Biochemist: Which surface does the binder cover? The target is a DUF2283 domain-containing protein from Actinomycetes: MRTTFDAEVDAAYITLVPETESGRSVRNEVVDIAGGTVVLDFDQSGMLLGLEILGATKLLDGVFLAGAERIDR
The starting nanobody, numbered sequentially rather than by an antibody scheme, is: QVQLQESGGGLVQPGGSLRLSCAASGRPPRTLYMSWFRQAPGKEREFVAVAVLTANRVFYADSVQGRFTVSRDDAKNTVYLQMNSLKPEDTAVYYCAIGPTTLRRGEYDYWGQGTQVTVSA

Structure prediction before any mutation:
Amino acid sequence: MRTTFDAEVDAAYITLVPETESGRSVRNEVVDIAGGTVVLDFDQSGMLLGLEILGATKLLDGVFLAGAERIDR
Amino acid sequence: QVQLQESGGGLVQPGGSLRLSCAASGRPPRTLYMSWFRQAPGKEREFVAVAVLTANRVFYADSVQGRFTVSRDDAKNTVYLQMNSLKPEDTAVYYCAIGPTTLRRGEYDYWGQGTQVTVSA
């Protein structure tokens, strides 16, 4: 499980599969909540590929985010 | 193929306002995010705002929060960036971008060609 964090956007992505090739995600489900937005990415077979979290500092634990790979610097 | 075209840039005095447009044409795939980025001369491209198209939510960079507003006209397949209280530091080429599933830098599927905004006395 791999987590990236872009502090400029305040967005995190949690990858739930070993490798995600471009174009594999074909369907999204969006959960909009008070602190931000969670987007679930699915492939054609219905497998959950990962989660994108907008408003990451509001929705995710700070220790968890500190362990994420930073992609904004 | 999706094509994005920005418009509305120009020369404006500090404190002024501009409204940028990003019109999408063609048959976009299942697009989820539309973002605005900008790049000043000699600087790296920087995030301005992202609209989550299916949730009617917009997230802004700290440097523009409270001054810039994203809106959209779904009938025209167009997203707008209203820029108020402009500062010389806002001078840049502004780009819109659309991505289907992720907000990772450099991974947007479609980019516009950019529109120049210059804020100068």
């Amino acid at each position: 499980m791999r987590t990236t964090f872009d502090a400029e956007v305040d967005a995190a992505y949690i990858t739930l599969v070993p490798e995600t090739e471009s174009g594999r995600s074909v369907r999204n489900e969006v959960v909009d909540i008070a602190g931000g937005t969670v987007v679930l990415d699915f492939d054609q077979s219905g497998m959950l590929l990962g989660l994108e979290i907008l408003g990451a500092t509001k929705l995710l634990d700070g220790v968890f985010l500190a362990g994420a790979e930073r992609i904004d610097r | 193929q999706v094509q994005l075209q920005e418009s509305g840039g120009g020369l404006v005095q500090p404190g002024g306002s501009l409204r940028l447009s990003c019109a999408a044409s063609g048959r976009p795939p299942r697009t989820l995010y539309m973002s605005w980025f900008r790049q000043a001369p000699g600087k790296e491209r920087e995030f301005v705002a992202v609209a989550v198209l299916t949730a009617n939510r917009v997230f802004y960079a700290d440097s523009v929060q409270g001054r810039f507003t994203v809106s959209r006209d779904d009938a025209k397949n167009t997203v707008y960036l209203q820029m108020n209280s402009l500062k010389p530091e806002d001078t840049a080429v502004y780009y819109c971008a659309i991505g289907p599933t992720t907000l990772r830098r450099g991974e947007y599927d479609y980019w516009g060609q950019g529109t120049q905004v210059t804020v100068s006395a």

Structural biologist: It covers several strands and their adjoining loops, where the target's nonpolar Val9, Val39 and Leu54 lie among acidic Asp6, Glu8, Asp32 and Glu52. All structures and outcomes here are computed, not measured.

Biochemist: What does the first step, L32K in CDR1, do?

Structural biologist: The modelled interface deteriorates sharply. The binder's Leu32 rests against the target's Asn28 and Val39, and with lysine no reliable pose emerges. A charge is probably unwelcome beside that valine.

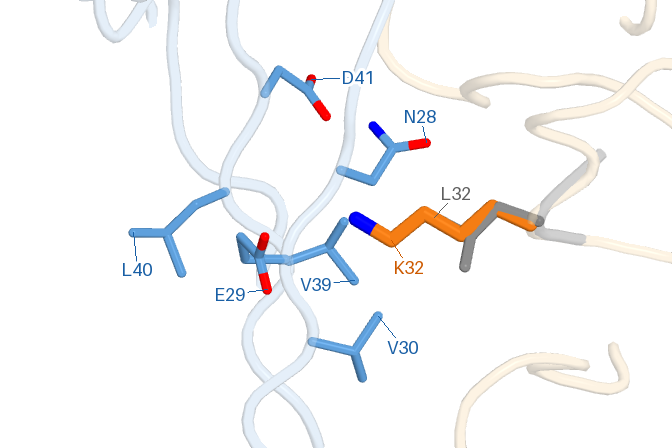
L32K, overlaid on the earlier pose near Asn28 and Val39, with the old side chain gray, the new one orange and target residues blue. Each close-up shows one of several predicted models, with close polar atoms joined by dashes; the text follows the consensus of the predictions, so the two can differ.

Biochemist: How about R57S in CDR2, with T101R and T102Y in CDR3?

Structural biologist: The modelled interface deteriorates, and the pose becomes uncertain. The binder's Arg57 forms a salt bridge with the target's Asp32 and hydrogen-bonds to the backbone of Ile33 and Gly36, a reach serine lacks. Both threonines only graze the target, but bulkier replacements could also contribute.

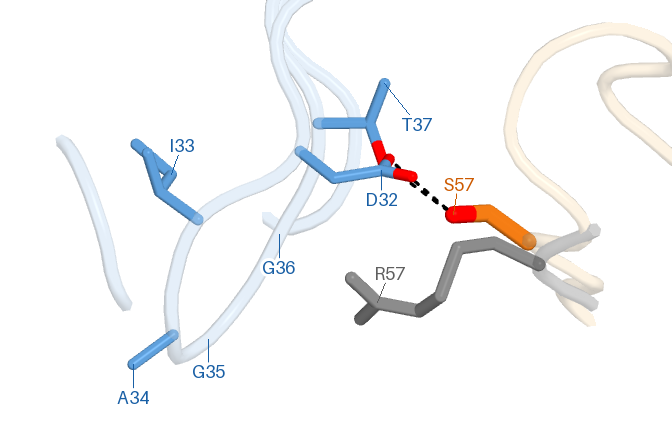
R57S beside the target's Asp32, Ile33 and Gly36.

Biochemist: And A55T in CDR2?

Structural biologist: This improves the modelled interface, so Thr55 stays. Alanine packs against the target's Asp32, whereas threonine only brushes Val30 and Asp32, and the binder's Leu103 loses a backbone hydrogen bond to Glu52. These contacts don't explain the gain.

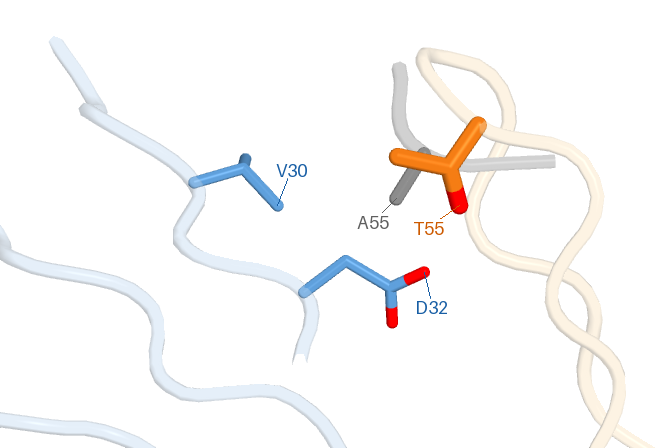
A55T near the target's Val30 and Asp32.

Biochemist: What comes of Y33S in CDR1 with L103N in CDR3?

Structural biologist: A large deterioration of the modelled interface, with no dependable pose. The binder's Tyr33 hydrogen-bonds to the target's Glu52 and lies against Glu52 and Leu54, while Leu103 has no stable contact at this stage. Losing the ring is the likelier cause, though the substitutions aren't separated.

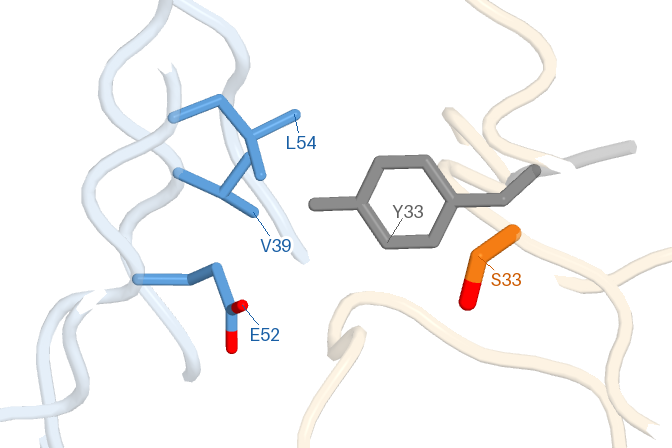
Y33S with the target's Val39, Glu52 and Leu54.

Biochemist: Suppose we combine L32I, F59G and T102R, one in each CDR?

Structural biologist: The modelled interface deteriorates badly, leaving the placement unclear. Glycine removes the binder's Phe59 ring from the target's Gly36, Thr37 and Leu54. Arginine replaces a threonine hydrogen-bonded to Glu52, and isoleucine reshapes the side chain facing Asn28 and Val39. Any of these could matter.

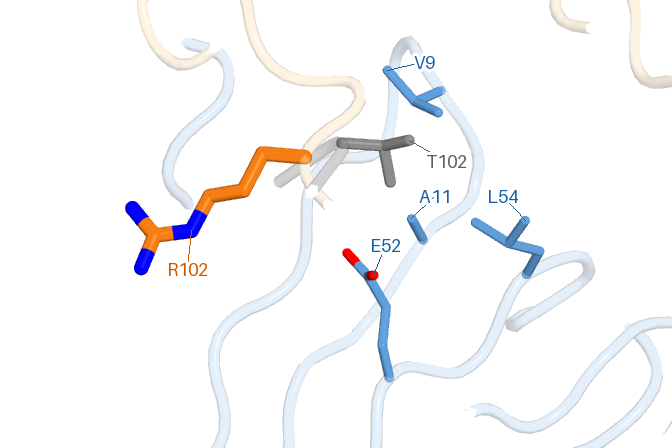
T102R, overlaid on the earlier pose near the target's Glu52 and Leu54.

Biochemist: What about G99A, R105A and E107D, all in CDR3?

Structural biologist: The modelled interface is essentially unchanged, and the Thr55 variant remains the best design so far. None of the original residues holds a steady contact in that design, and afterward only Ala105 grazes the target, at Ile71. The binder's Leu103 and Arg104 gain contacts while Leu32 leaves Val39, perhaps balancing out.

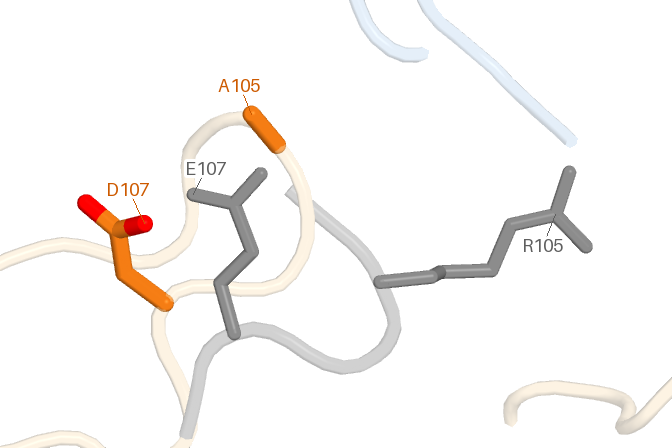
R105A and E107D, with the old binder overlaid on the new pose and no target residue close enough to draw.

Biochemist: And Y33L by itself?

Structural biologist: Here the modelled interface deteriorates greatly. Leucine hardly reaches the target's Glu52 and Leu54, and has no hydroxyl to offer the carboxylate. The binder's Thr101 picks up a hydrogen bond to Glu52, but Arg57 loses one to the Ala34 backbone. Nonpolar character alone seems insufficient at position 33.

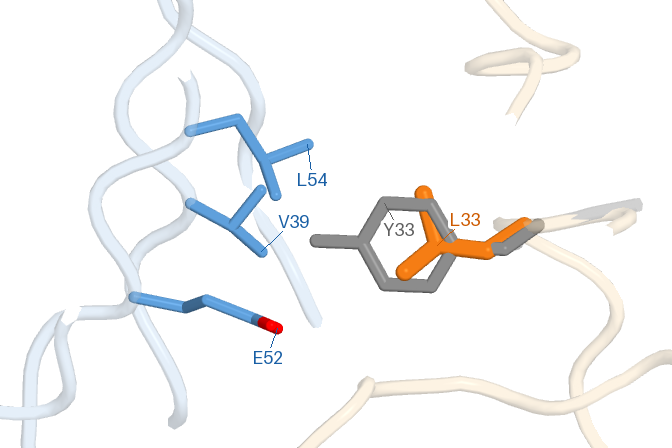
Y33L with the target's Val39, Glu52 and Leu54.

Biochemist: How do V52D and R57S in CDR2 fare with T102R?

Structural biologist: They make the modelled interface deteriorate severely, and no convincing pose remains. The binder's Val52 lightly touches the target's Val30, Thr37 and Leu54, poor company for aspartate. Arg57's salt bridge and Thr102's hydroxyl go too, so the blame can't be assigned.

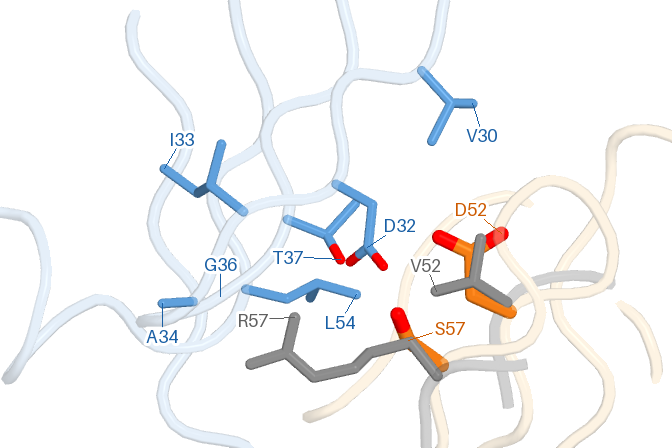
R57S and V52D, overlaid on the earlier pose near the target's Val30, Asp32 and Thr37.

Biochemist: What happens with P100R in CDR3?

Structural biologist: The modelled interface improves, and Arg100 is carried forward. Proline skims the target's Glu52, and arginine merely skims Asn28. Elsewhere, the binder's Leu103 regains its backbone hydrogen bond to Glu52, and Arg105 forms a salt bridge with Asp6. Removing proline may let the loop settle differently, and positive charge may suit this acidic surface.

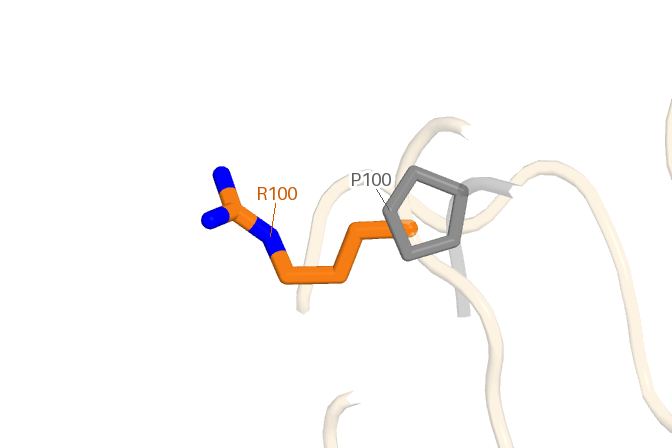
P100R, with no target residue close enough to draw.

Biochemist: Now L103W?

Structural biologist: The modelled interface deteriorates markedly. The binder's Leu103 now nestles against the target's Val9, Glu52 and Leu54, whereas the tryptophan variant has no trustworthy pose. The larger ring may not fit with the loop arranged this way.

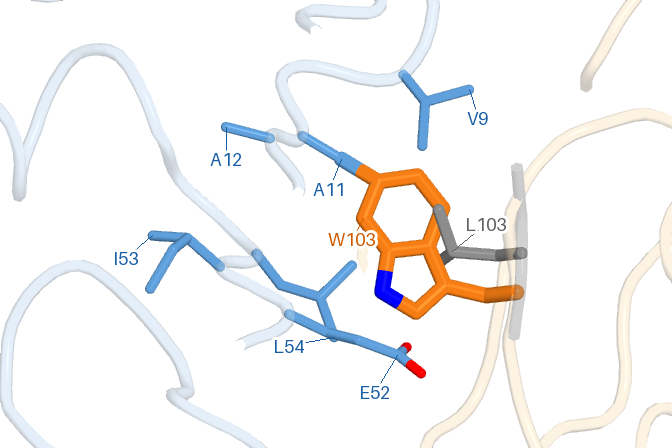
L103W near the target's Val9, Glu52 and Leu54.

Biochemist: And next door, R104T?

Structural biologist: That brings a steep deterioration in the modelled interface. The binder's Arg104 lies against the target's Tyr13 and Ile71, while the shorter threonine only brushes Ile71. Arg105 also loses its salt bridge with Asp6. Both length and charge may count.

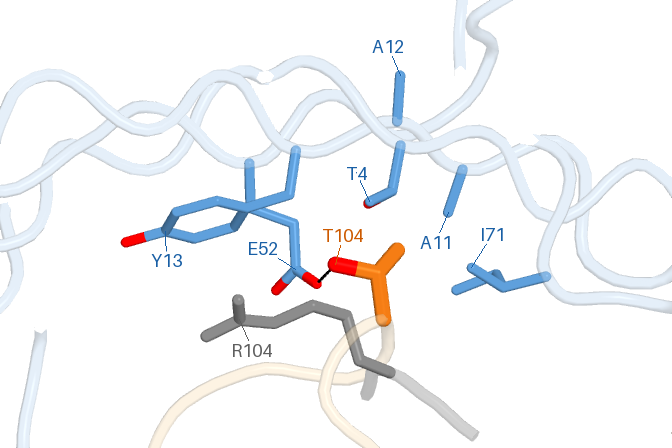
R104T near the target's Tyr13 and Ile71.

Biochemist: What does G99S together with L103W give?

Structural biologist: The modelled interface improves, making this the best design so far. Trp103 gives up leucine's contacts and only grazes the target's Glu8. The binder's Thr102 now packs against Ala11 and Glu52, and Arg104 against Asp6, while Arg105 loses its salt bridges to Asp6 and Glu8. Position 99 has no steady contact either way, yet serine is the only difference from the L103W variant. It probably shifts the loop so that tryptophan is accommodated.

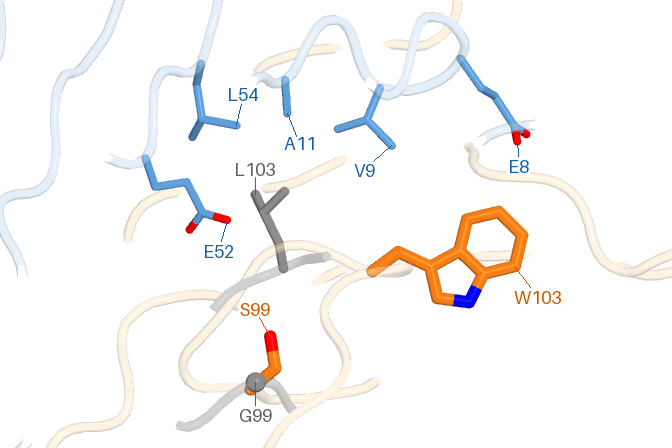
L103W and G99S near the target's Glu8, Val9 and Glu52.

Biochemist: How about R104F with Y108H, also in CDR3?

Structural biologist: The modelled interface deteriorates substantially. The binder's Arg104 now forms salt bridges with the target's Asp6 and Glu8, packs against Ile71 and Asp72, and hydrogen-bonds to the Ile71 backbone. Phenylalanine just skims Asp6 and Ala11, and Arg105 taking over the salt bridges apparently doesn't compensate. Histidine loses Tyr108's faint touch on Gly23, and its share is unknown.

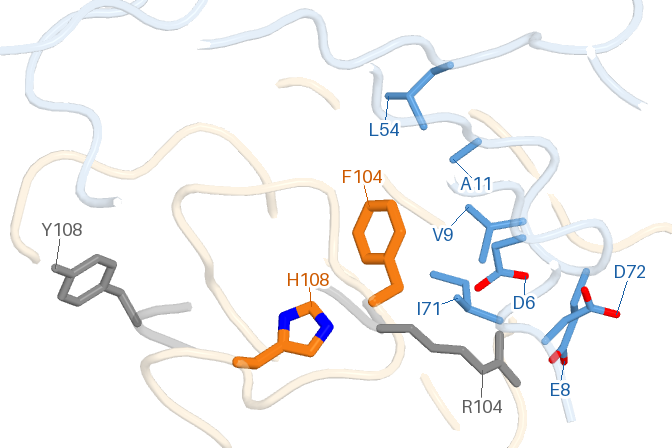
R104F and Y108H, with the target's Asp6, Glu8 and Ile71.

Biochemist: And R104L alone?

Structural biologist: Again the modelled interface deteriorates heavily. Leucine keeps no steady hold on the target, and the binder's Thr102 also leaves Ala11. With nothing else substituted, this suggests that the pocket of acidic residues favors arginine over a purely nonpolar side chain.

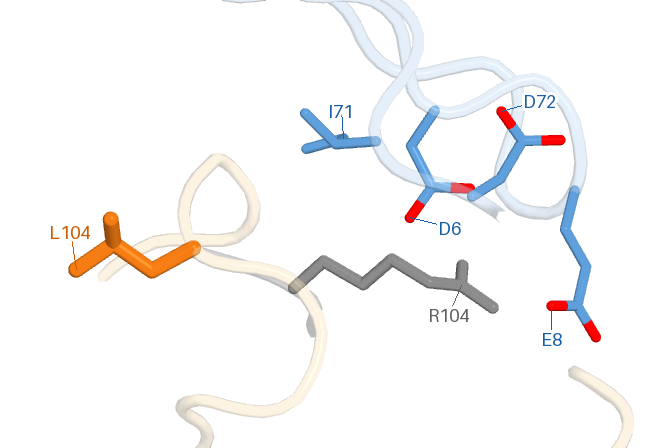
R104L near the target's Asp6, Glu8, Ile71 and Asp72.

Biochemist: What about P28T in CDR1?

Structural biologist: The modelled interface holds about level, and the substitution isn't kept. Neither residue engages the target consistently. The binder's Arg30 loses a hydrogen bond to the Val26 backbone, apparently at little cost.

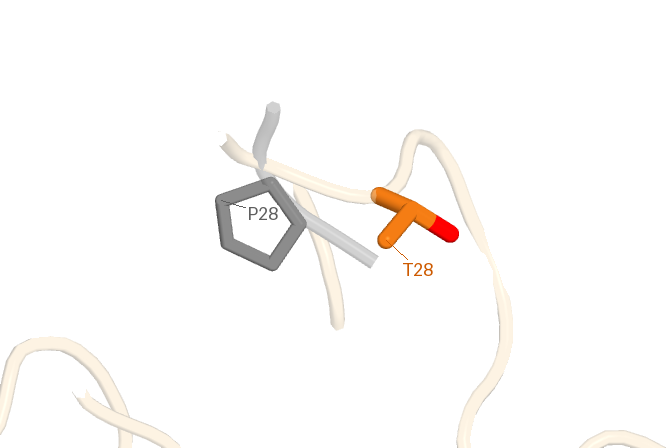
P28T, with no target residue close enough to draw.

Biochemist: And T54E and N56G in CDR2, with E107G?

Structural biologist: Together they improve the modelled interface, and all are kept. The binder's Glu54 packs against the target's Val30, which threonine only grazes, presumably using its longer carbon chain. Neither glycine makes a steady contact, though losing Glu107 may help near an acidic target. Trp103 gains packing on Val9, while Arg104 loses its hydrogen bond to Ile71 and Arg105 a salt bridge to Asp41. No single substitution can take the credit.

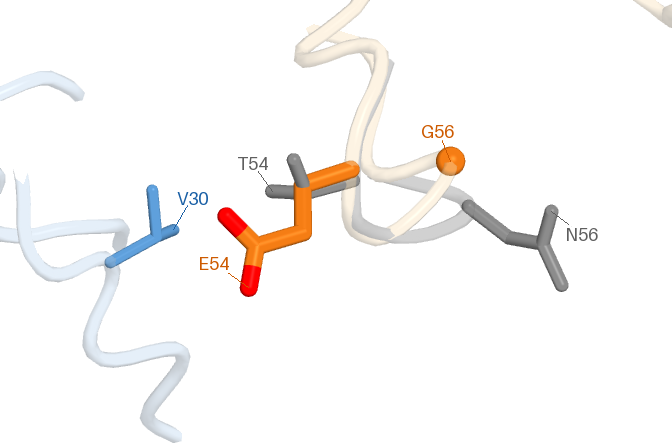
T54E and N56G, with the target's Val30.

Biochemist: What follows from E54I, R57F and R104Q?

Structural biologist: The modelled interface deteriorates dramatically, with no credible pose. Isoleucine could plausibly still meet the target's Val30, but phenylalanine and glutamine cannot form the arginines' salt bridges to Asp32, Asp6 and Glu8. Losing those charges is a likely cause, though it isn't isolated.

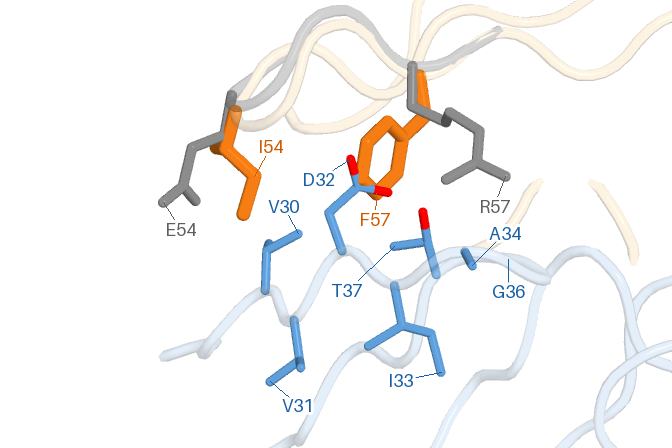
R57F and E54I, overlaid on the earlier pose near the target's Val30, Asp32 and Gly36.

Biochemist: Which design comes out best overall?

Structural biologist: The one with T54E, A55T, N56G, G99S, P100R, L103W and E107G. Its modelled interface is confidently predicted and much improved over the start. Its sequence is: QVQLQESGGGLVQPGGSLRLSCAASGRPPRTLYMSWFRQAPGKEREFVAVAVLETGRVFYADSVQGRFTVSRDDAKNTVYLQMNSLKPEDTAVYYCAISRTTWRRGGYDYWGQGTQVTVSA

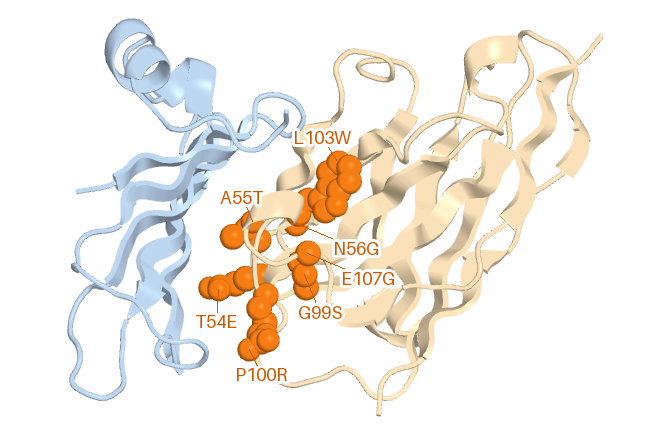
The final complex, with the target pale blue, the binder pale orange and side chains that differ from the start as orange spheres.

Biochemist: So what does this target want from a binder?

Structural biologist: The predictions favor arginines facing its acidic patches, with nonpolar packing between them. The clearest cases are the binder's Arg104 at Asp6 and Glu8, Tyr33 with its ring on Leu54 and hydroxyl at Glu52, and uncharged Leu32 near Asn28. Arg57 at Asp32, Phe59 on Leu54 and Thr102 at Glu52 also appear to carry the interface, but are only replaced in combinations. Arg30 along Ser25 and Val26, and framework Phe47 at Glu8 and Val9, make contacts but are never varied. In CDR3, the models prefer arginine to proline at 100, and favor Trp103 when Ser99 accompanies it. They argue against lysine at 32, a smaller side chain at 33 and an uncharged one at 104.